# Side-chain recognition between a minibinder and a CARD domain-containing protein

The target was a CARD domain-containing protein from Testudinoidea.

Target sequence: FRHSLTILLNPAGSGGKGQQPEPSDSATGKEEEHFVDRYRVQLIERTTPVEPILDLLHGTVLDNEQYQTIRSGSTSQEKMRKLYQLMPSWNKKCKDQFYEALKAKNRFLIEDLEGN

Starting binder sequence: SEEISRRARERLRELRELLRRKIRELEAMGERSEKEEQNLRLYRFQLEKAEKFLRTGASEERFREFLEYVRNSELVDSGPKAEEILEILAQ

Every structure described here, and every gain, loss or absence of change, was estimated by computation rather than measured.

## The binder helices facing target F108 and T48

The starting design served as the reference, the best design so far, against which each candidate was compared. The first candidate carried F66H in binder helix 3, where the phenylalanine had rested against target F108. Predicted affinity fell sharply. No reliable bound arrangement emerged, so the new contacts could not be read. Histidine is aromatic but smaller and more polar, and probably made a poor partner for a nonpolar ring.

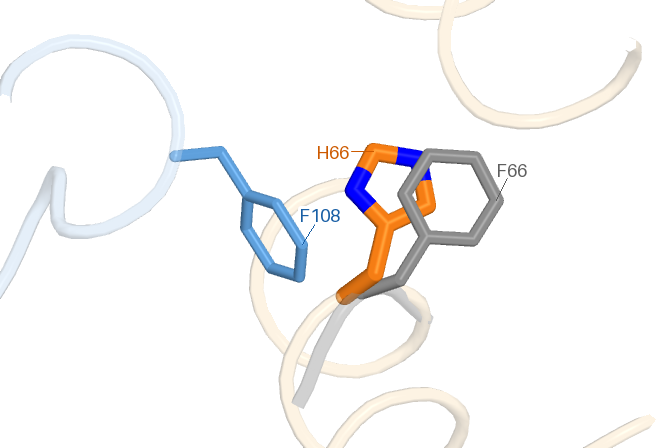
F66H overlaid on the reference pose near target F108, with the old side chain in gray, the new one in orange and the target in blue. Here and below, any dashes link polar atoms that lie close in one sampled model; the text follows the consensus of the predictions, so the two can differ.

Y69Q altered the next turn of helix 3, where the tyrosine also lay against target F108. This candidate was inferior by the score, and its placement on the target was uncertain. Glutamine can form hydrogen bonds, as tyrosine can, but lacks the broad, flat face that likely suited F108.

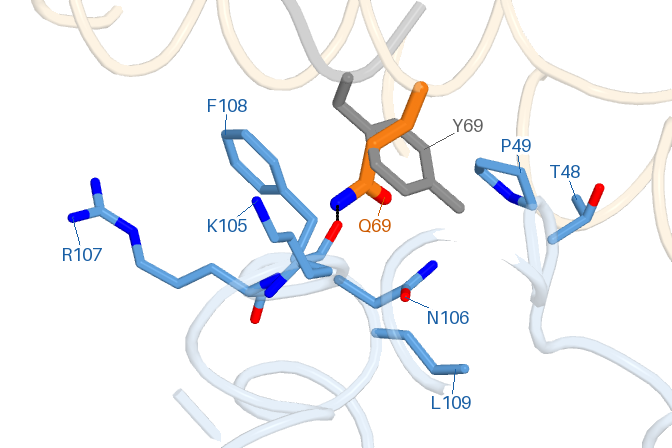
Y69Q with target residues including T48, N106 and F108.

Y69K exchanged the same ring, and its contact with target F108, for lysine. The result was expected to be a much weaker binder, and it could not be positioned with confidence. A flexible chain ending in a positive charge presumably could not replace the packing of a rigid ring.

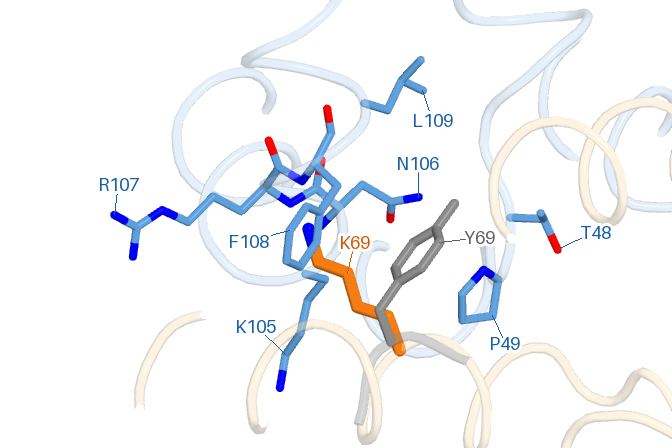
Y69K overlaid on the reference pose, with target N106, R107 and F108.

F45I lay in binder helix 2, where the phenylalanine had touched target F108, L109 and D112. Predicted affinity was essentially unchanged, and the reference was kept. The isoleucine instead met target R46, as did binder L42, while binder Y69 gained a hydrogen bond to the R46 backbone. These new contacts may have offset the lost ones.

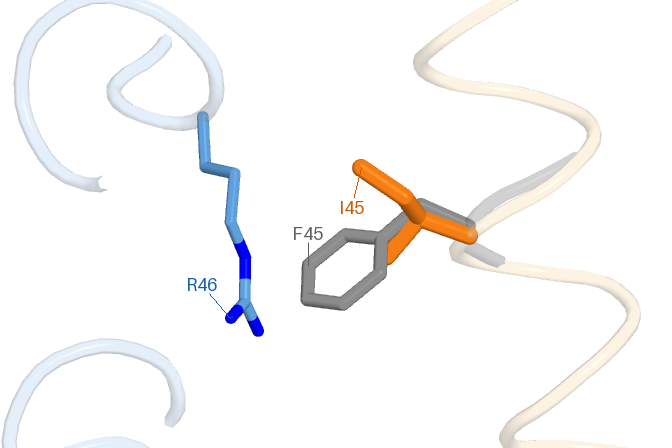
F45I beside target R46, with the reference overlaid on the new pose.

With Y69D, a short acidic side chain took the place of the tyrosine that leaned on target F108. The candidate was far inferior by the score and gave no dependable model of the complex. Aspartate offers little nonpolar surface and is costly to withdraw from water, either of which could have mattered here.

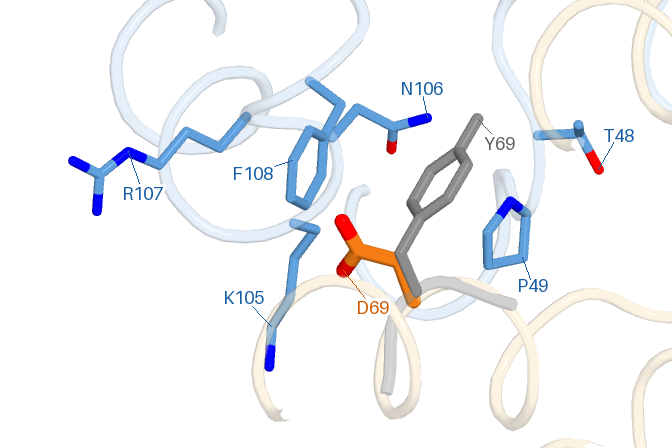
Y69D overlaid on the reference pose, with target P49, N106 and F108.

S73Y enlarged a helix 3 residue that had only grazed target T48 and P49. Predicted affinity fell, and the binding geometry became uncertain. The space beside those residues may have been too small for a tyrosine, although no trustworthy structure was available to show a clash.

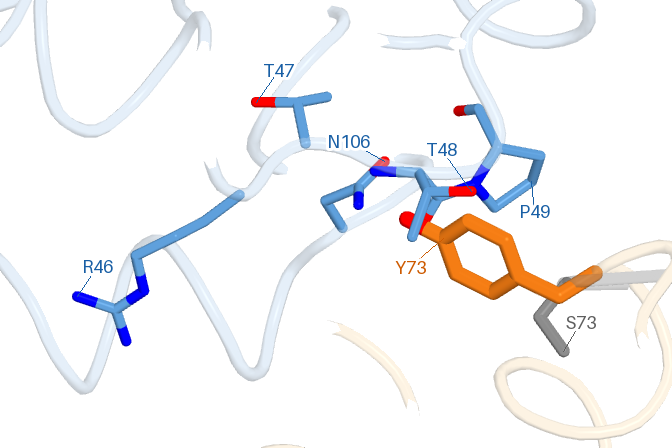
S73Y overlaid on the reference pose, with target R46, T48 and P49.

Y69L put an aliphatic side chain where the tyrosine had met target F108. A much weaker binder was expected from this mutation. Again the model settled on no convincing arrangement. Since leucine is nonpolar, hydrophobicity alone was apparently insufficient, and the reach, flatness or hydroxyl of tyrosine probably counted too.

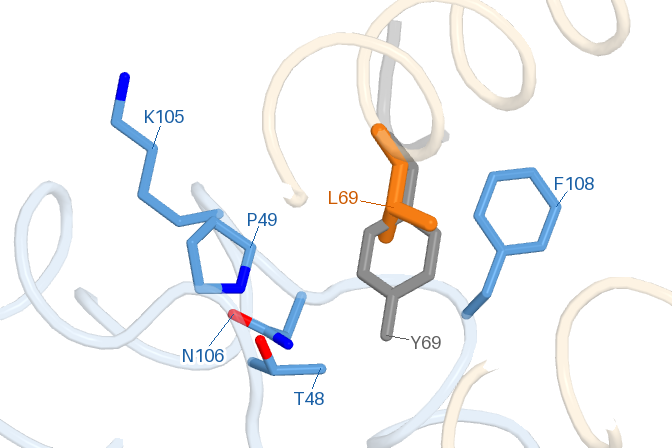
Y69L overlaid on the reference pose, with target P49, N106 and F108.

Y69S retained a hydroxyl but removed the ring that contacted target F108. Predicted affinity fell steeply, and the bound position was left unresolved. A hydroxyl so close to the backbone could hardly reach where that of tyrosine did. Taken together, the mutations at binder position 69 suggested a need for the large aromatic side chain.

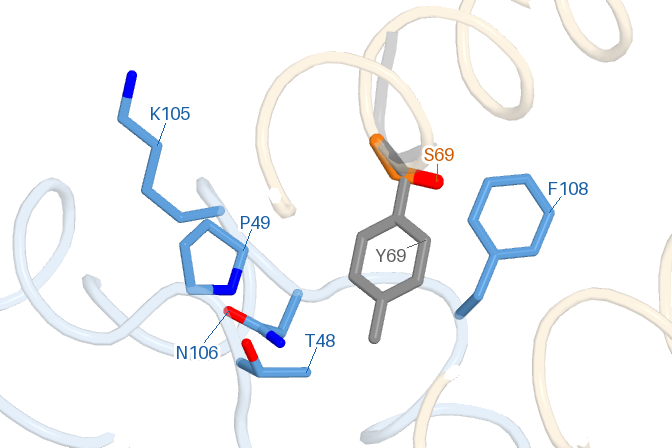
Y69S overlaid on the reference pose, with target T48, N106 and F108.

## The loop before helix 3 and the rim of the interface

S59P changed a binder loop residue that had no persistent contact with the target. The candidate was far superior by the score and became the reference, so later candidates all carried P59.

The proline made no lasting contact either, but the interface adjusted elsewhere. Binder Q38 moved its packing from target S76 to Q77, binder F45 reached target R46, and binder K49 reached target D112. The salt bridge from binder E65 to target R107 was lost. Proline restricts the backbone, and it may have steadied the loop and so the alignment of helices 2 and 3, though the contacts could not establish this.

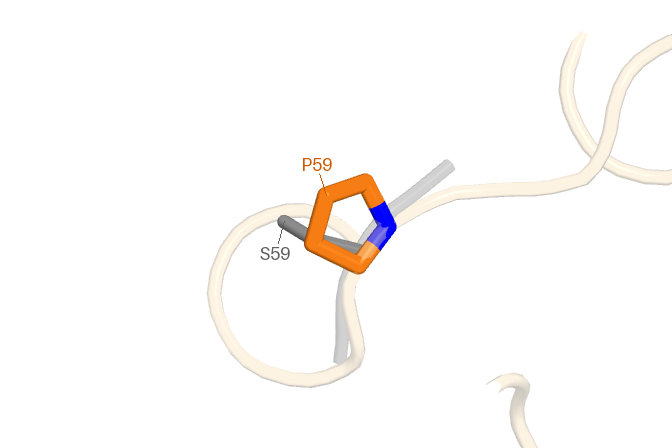
S59P with the earlier binder overlaid on the new pose and no target residue near enough to be drawn.

F53N replaced a helix 2 ring that had packed against target F108. By the score, the candidate was level with the reference, and it was not adopted. The asparagine had no stable target contact, and binder F45 lost touch with target D112, while binder E65 no longer sat near the like-charged target E111. Either the F53 contact contributed little or the relief of repulsion compensated for it.

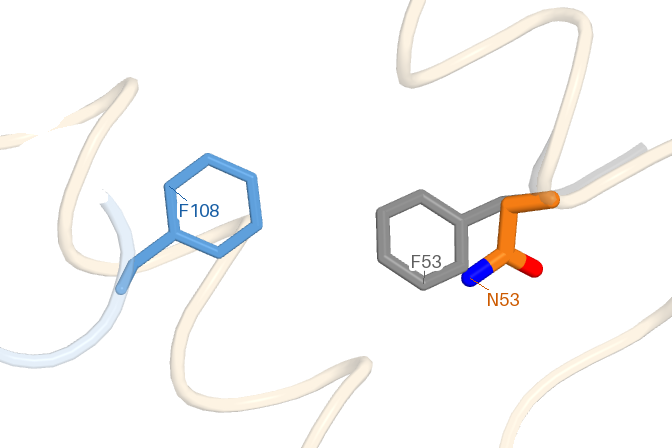
F53N beside target F108.

N72D introduced a negative charge in helix 3, at a residue that only brushed target T48 and P49. Predicted affinity held steady, leaving the reference in place. The aspartate touched the same pair just as lightly. Its similar size, and the absence of a charge on either neighbor, probably made the exchange unimportant.

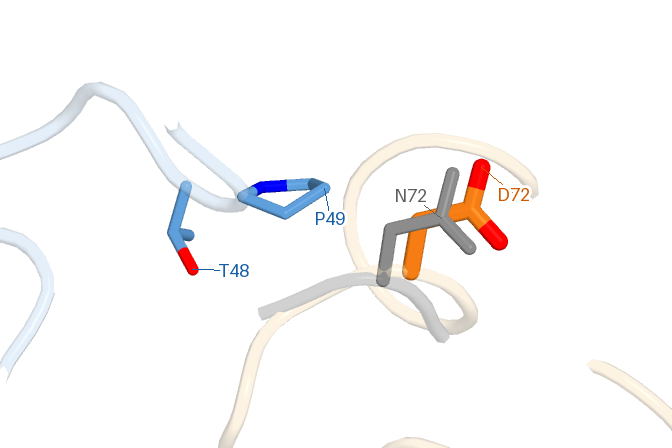
N72D beside target T48 and P49.

## The contacts with target F108, R81 and Q77

F66W enlarged the helix 3 ring that lay against target F108. The candidate was expected to bind about as strongly as the reference and was set aside. Tryptophan kept the F108 contact, but binder F53 lost its own, and binder K49 stopped packing against target D112. Binder S5 and R9 formed hydrogen bonds to the backbone of target L8, with S5 also touching target I7. Unlike histidine, this larger and mostly nonpolar ring system seemed an adequate substitute for phenylalanine.

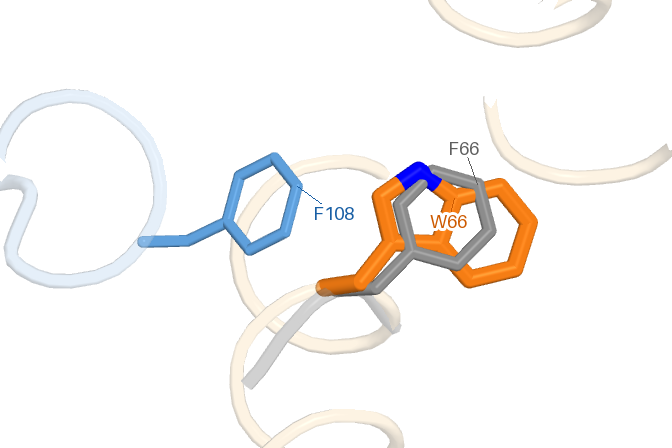
F66W beside target F108, with the reference overlaid on the new pose.

E34Q removed the charge from a helix 2 glutamate that had formed a salt bridge with target R81. Predicted affinity fell. The glutamine scarcely reached R81, and the return of the bridge between binder E65 and target R107 did not make up the difference. Because the two side chains are nearly identical in shape, the negative charge was the likely source of the advantage.

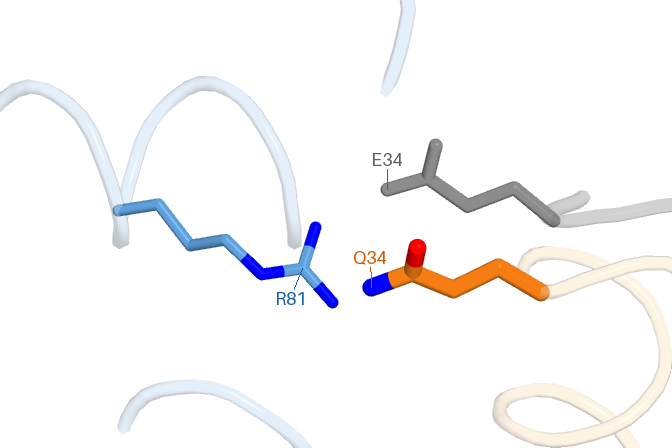
E34Q beside target R81.

Q38Y, one turn along helix 2, replaced a glutamine that had packed against target T75 and Q77, hydrogen bonding to T75 and to the Q77 backbone. The candidate was neither superior nor inferior by the score, so the reference stood. The tyrosine lay against target E45 and Q77, and binder Y69 gained contact with target T48. New packing appeared to balance the lost hydrogen bonds.

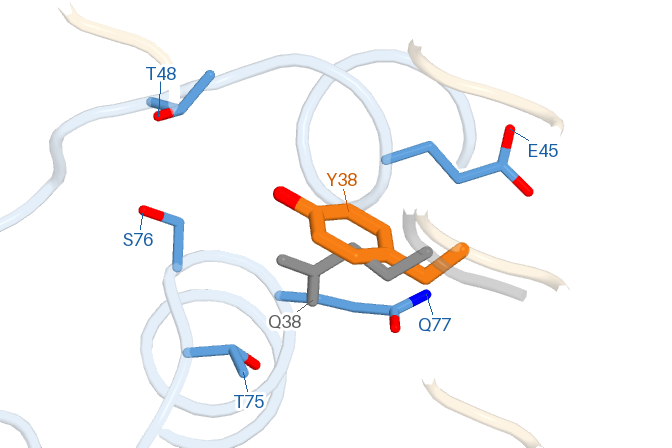
Q38Y with target residues including E45, T75 and Q77.

F66M substituted a flexible, nonpolar chain for the ring touching target F108. This was expected to be a weaker binder. Methionine still packed against F108, and binder E65 regained its bridge to target R107, so the contacts alone did not account for the decline. Set beside the histidine and tryptophan results, it suggested that the position preferred a side chain both aromatic and strongly hydrophobic.

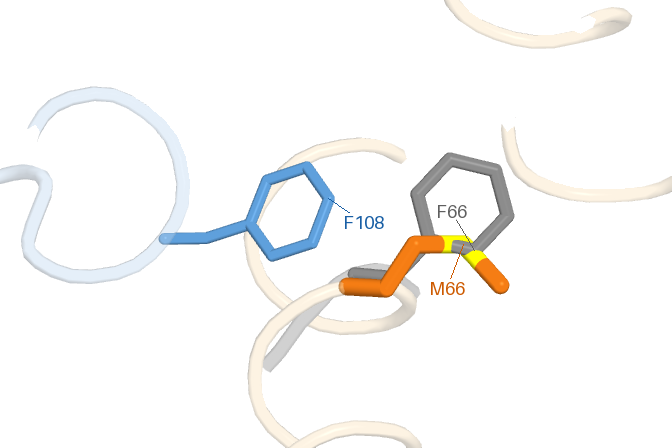
F66M beside target F108.

Q38N shortened by one methylene the glutamine that had packed and hydrogen bonded at target T75 and Q77. Predicted affinity rose, and this candidate, carrying both P59 and N38, became the reference. The asparagine packed against Q77 and hydrogen bonded to it, while neither it nor binder K35 retained contact with target T75. The shorter amide may have fitted Q77 with less loss of flexibility, but that remained an inference, since tyrosine had also been tolerated.

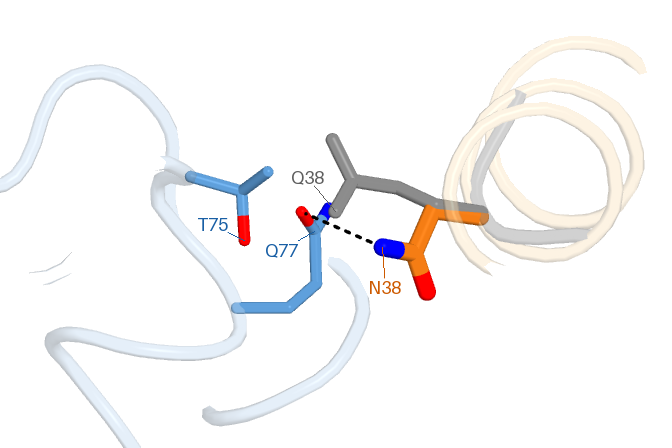
Q38N with target T75 and Q77, and the earlier binder overlaid on the new pose.

## Helix 1 and the face of helix 2

L12R placed a charge in binder helix 1, at a leucine with no regular target contact. The candidate was far inferior by the score. The arginine did not engage the target either, yet the binder shifted. Binder E34 lost its bridge to target R81, and binder N38 and R41 lost their packing against target Q77 and E45, respectively.

New contacts from binder N72 and E74 to target P49 and T48 came with an approach of binder R62 to the like-charged target R107. The leucine may have helped hold the binder's helices together, a role poorly suited to arginine.

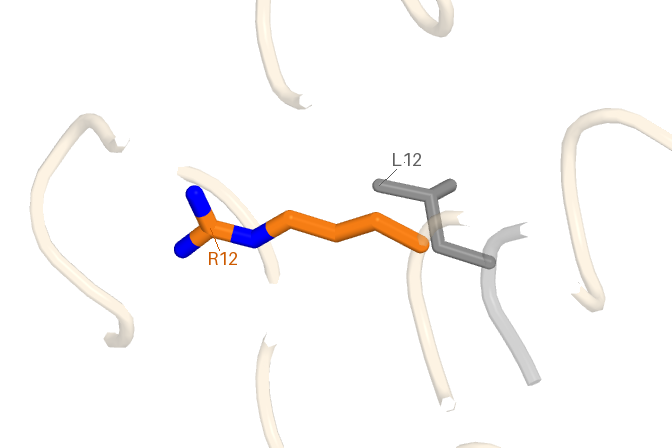
L12R with the reference overlaid on the new pose and no target residue near enough to be drawn.

T56E altered the end of helix 2, where the threonine had made no consistent contact with the target. Predicted affinity neither rose nor fell appreciably, and the reference was retained. The glutamate only skimmed target L9 and formed no salt bridge, so its charge probably remained in water.

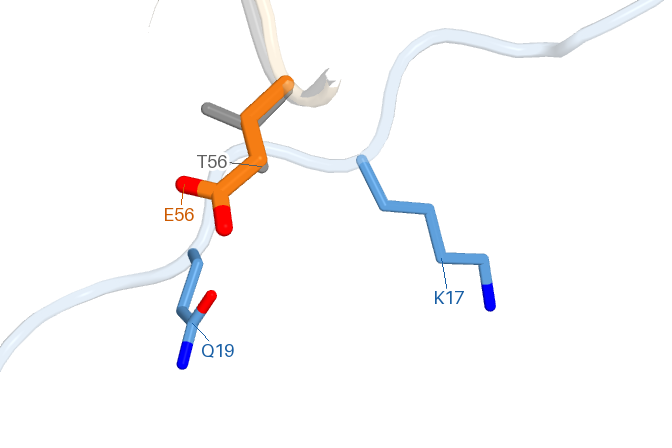
T56E with target K17 and Q19, and the reference overlaid on the new pose.

L42P put a proline in the middle of helix 2, where the leucine had packed against target R46. The candidate was expected to be a far weaker binder. The proline made only glancing contact with target E45 and Q77, and the bridge from binder E34 to target R81 disappeared. Binder S5, R9 and A58 gained hydrogen bonds to the backbone of target L8, L9 and I7, respectively. Proline lacks the amide hydrogen that a helix needs, so it probably distorted this one as well as removing the leucine's packing.

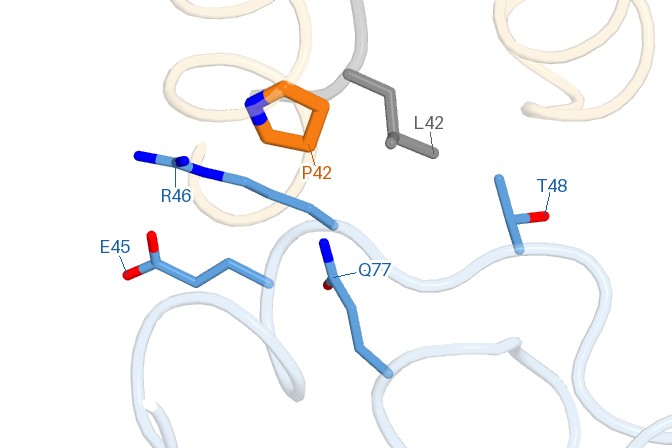
L42P with target E45, R46, T48 and Q77.

## The assembled interface

The best design overall combined S59P and Q38N. It was far superior to the starting design by the score, and its interface was predicted with confidence.

Final binder sequence: SEEISRRARERLRELRELLRRKIRELEAMGERSEKEENNLRLYRFQLEKAEKFLRTGAPEERFREFLEYVRNSELVDSGPKAEEILEILAQ

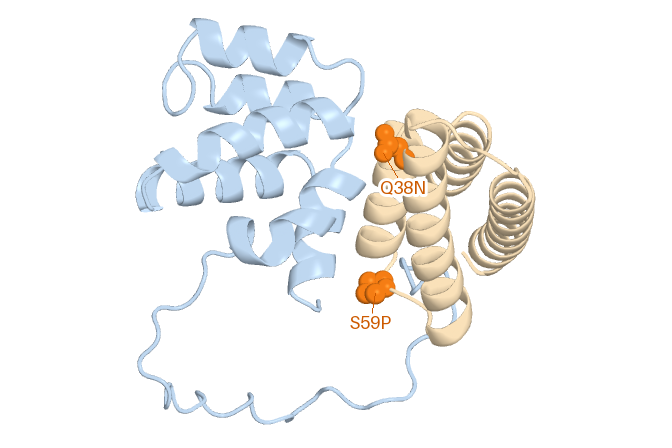
The final complex, with the target in pale blue, the binder in pale orange and the side chains changed by Q38N and S59P as orange spheres.

The predictions favored an interface centered on target F108, enclosed by binder F45, K49, F53, E65, F66 and Y69. Position 69 did best with tyrosine, which in the final model also touched target N106 and hydrogen bonded to the backbone of target R46. Position 66 called for phenylalanine or tryptophan. Binder positions 45 and 53 were more forgiving, accepting isoleucine and asparagine, respectively.

Around this center, the predictions favored a negative charge at binder position 34 for target R81, and the short amide of asparagine at binder position 38 for target Q77. Binder L42 packed against target R46. Salt bridges joined binder R41, K49 and E65 to target E45, D112 and R107, respectively, although none of these three binder residues was mutated. Added negative charge at binder positions 56 and 72 brought no predicted benefit.

The computed results argued against nonaromatic replacements for binder Y69, histidine or methionine at 66, loss of the charge at 34, and a bulky ring at 73. They also favored care with the binder's own framework: keeping leucine rather than arginine at 12, keeping proline out of the middle of helix 2, and placing it in the loop at 59, where it gave the largest predicted gain without any steady contact with the target.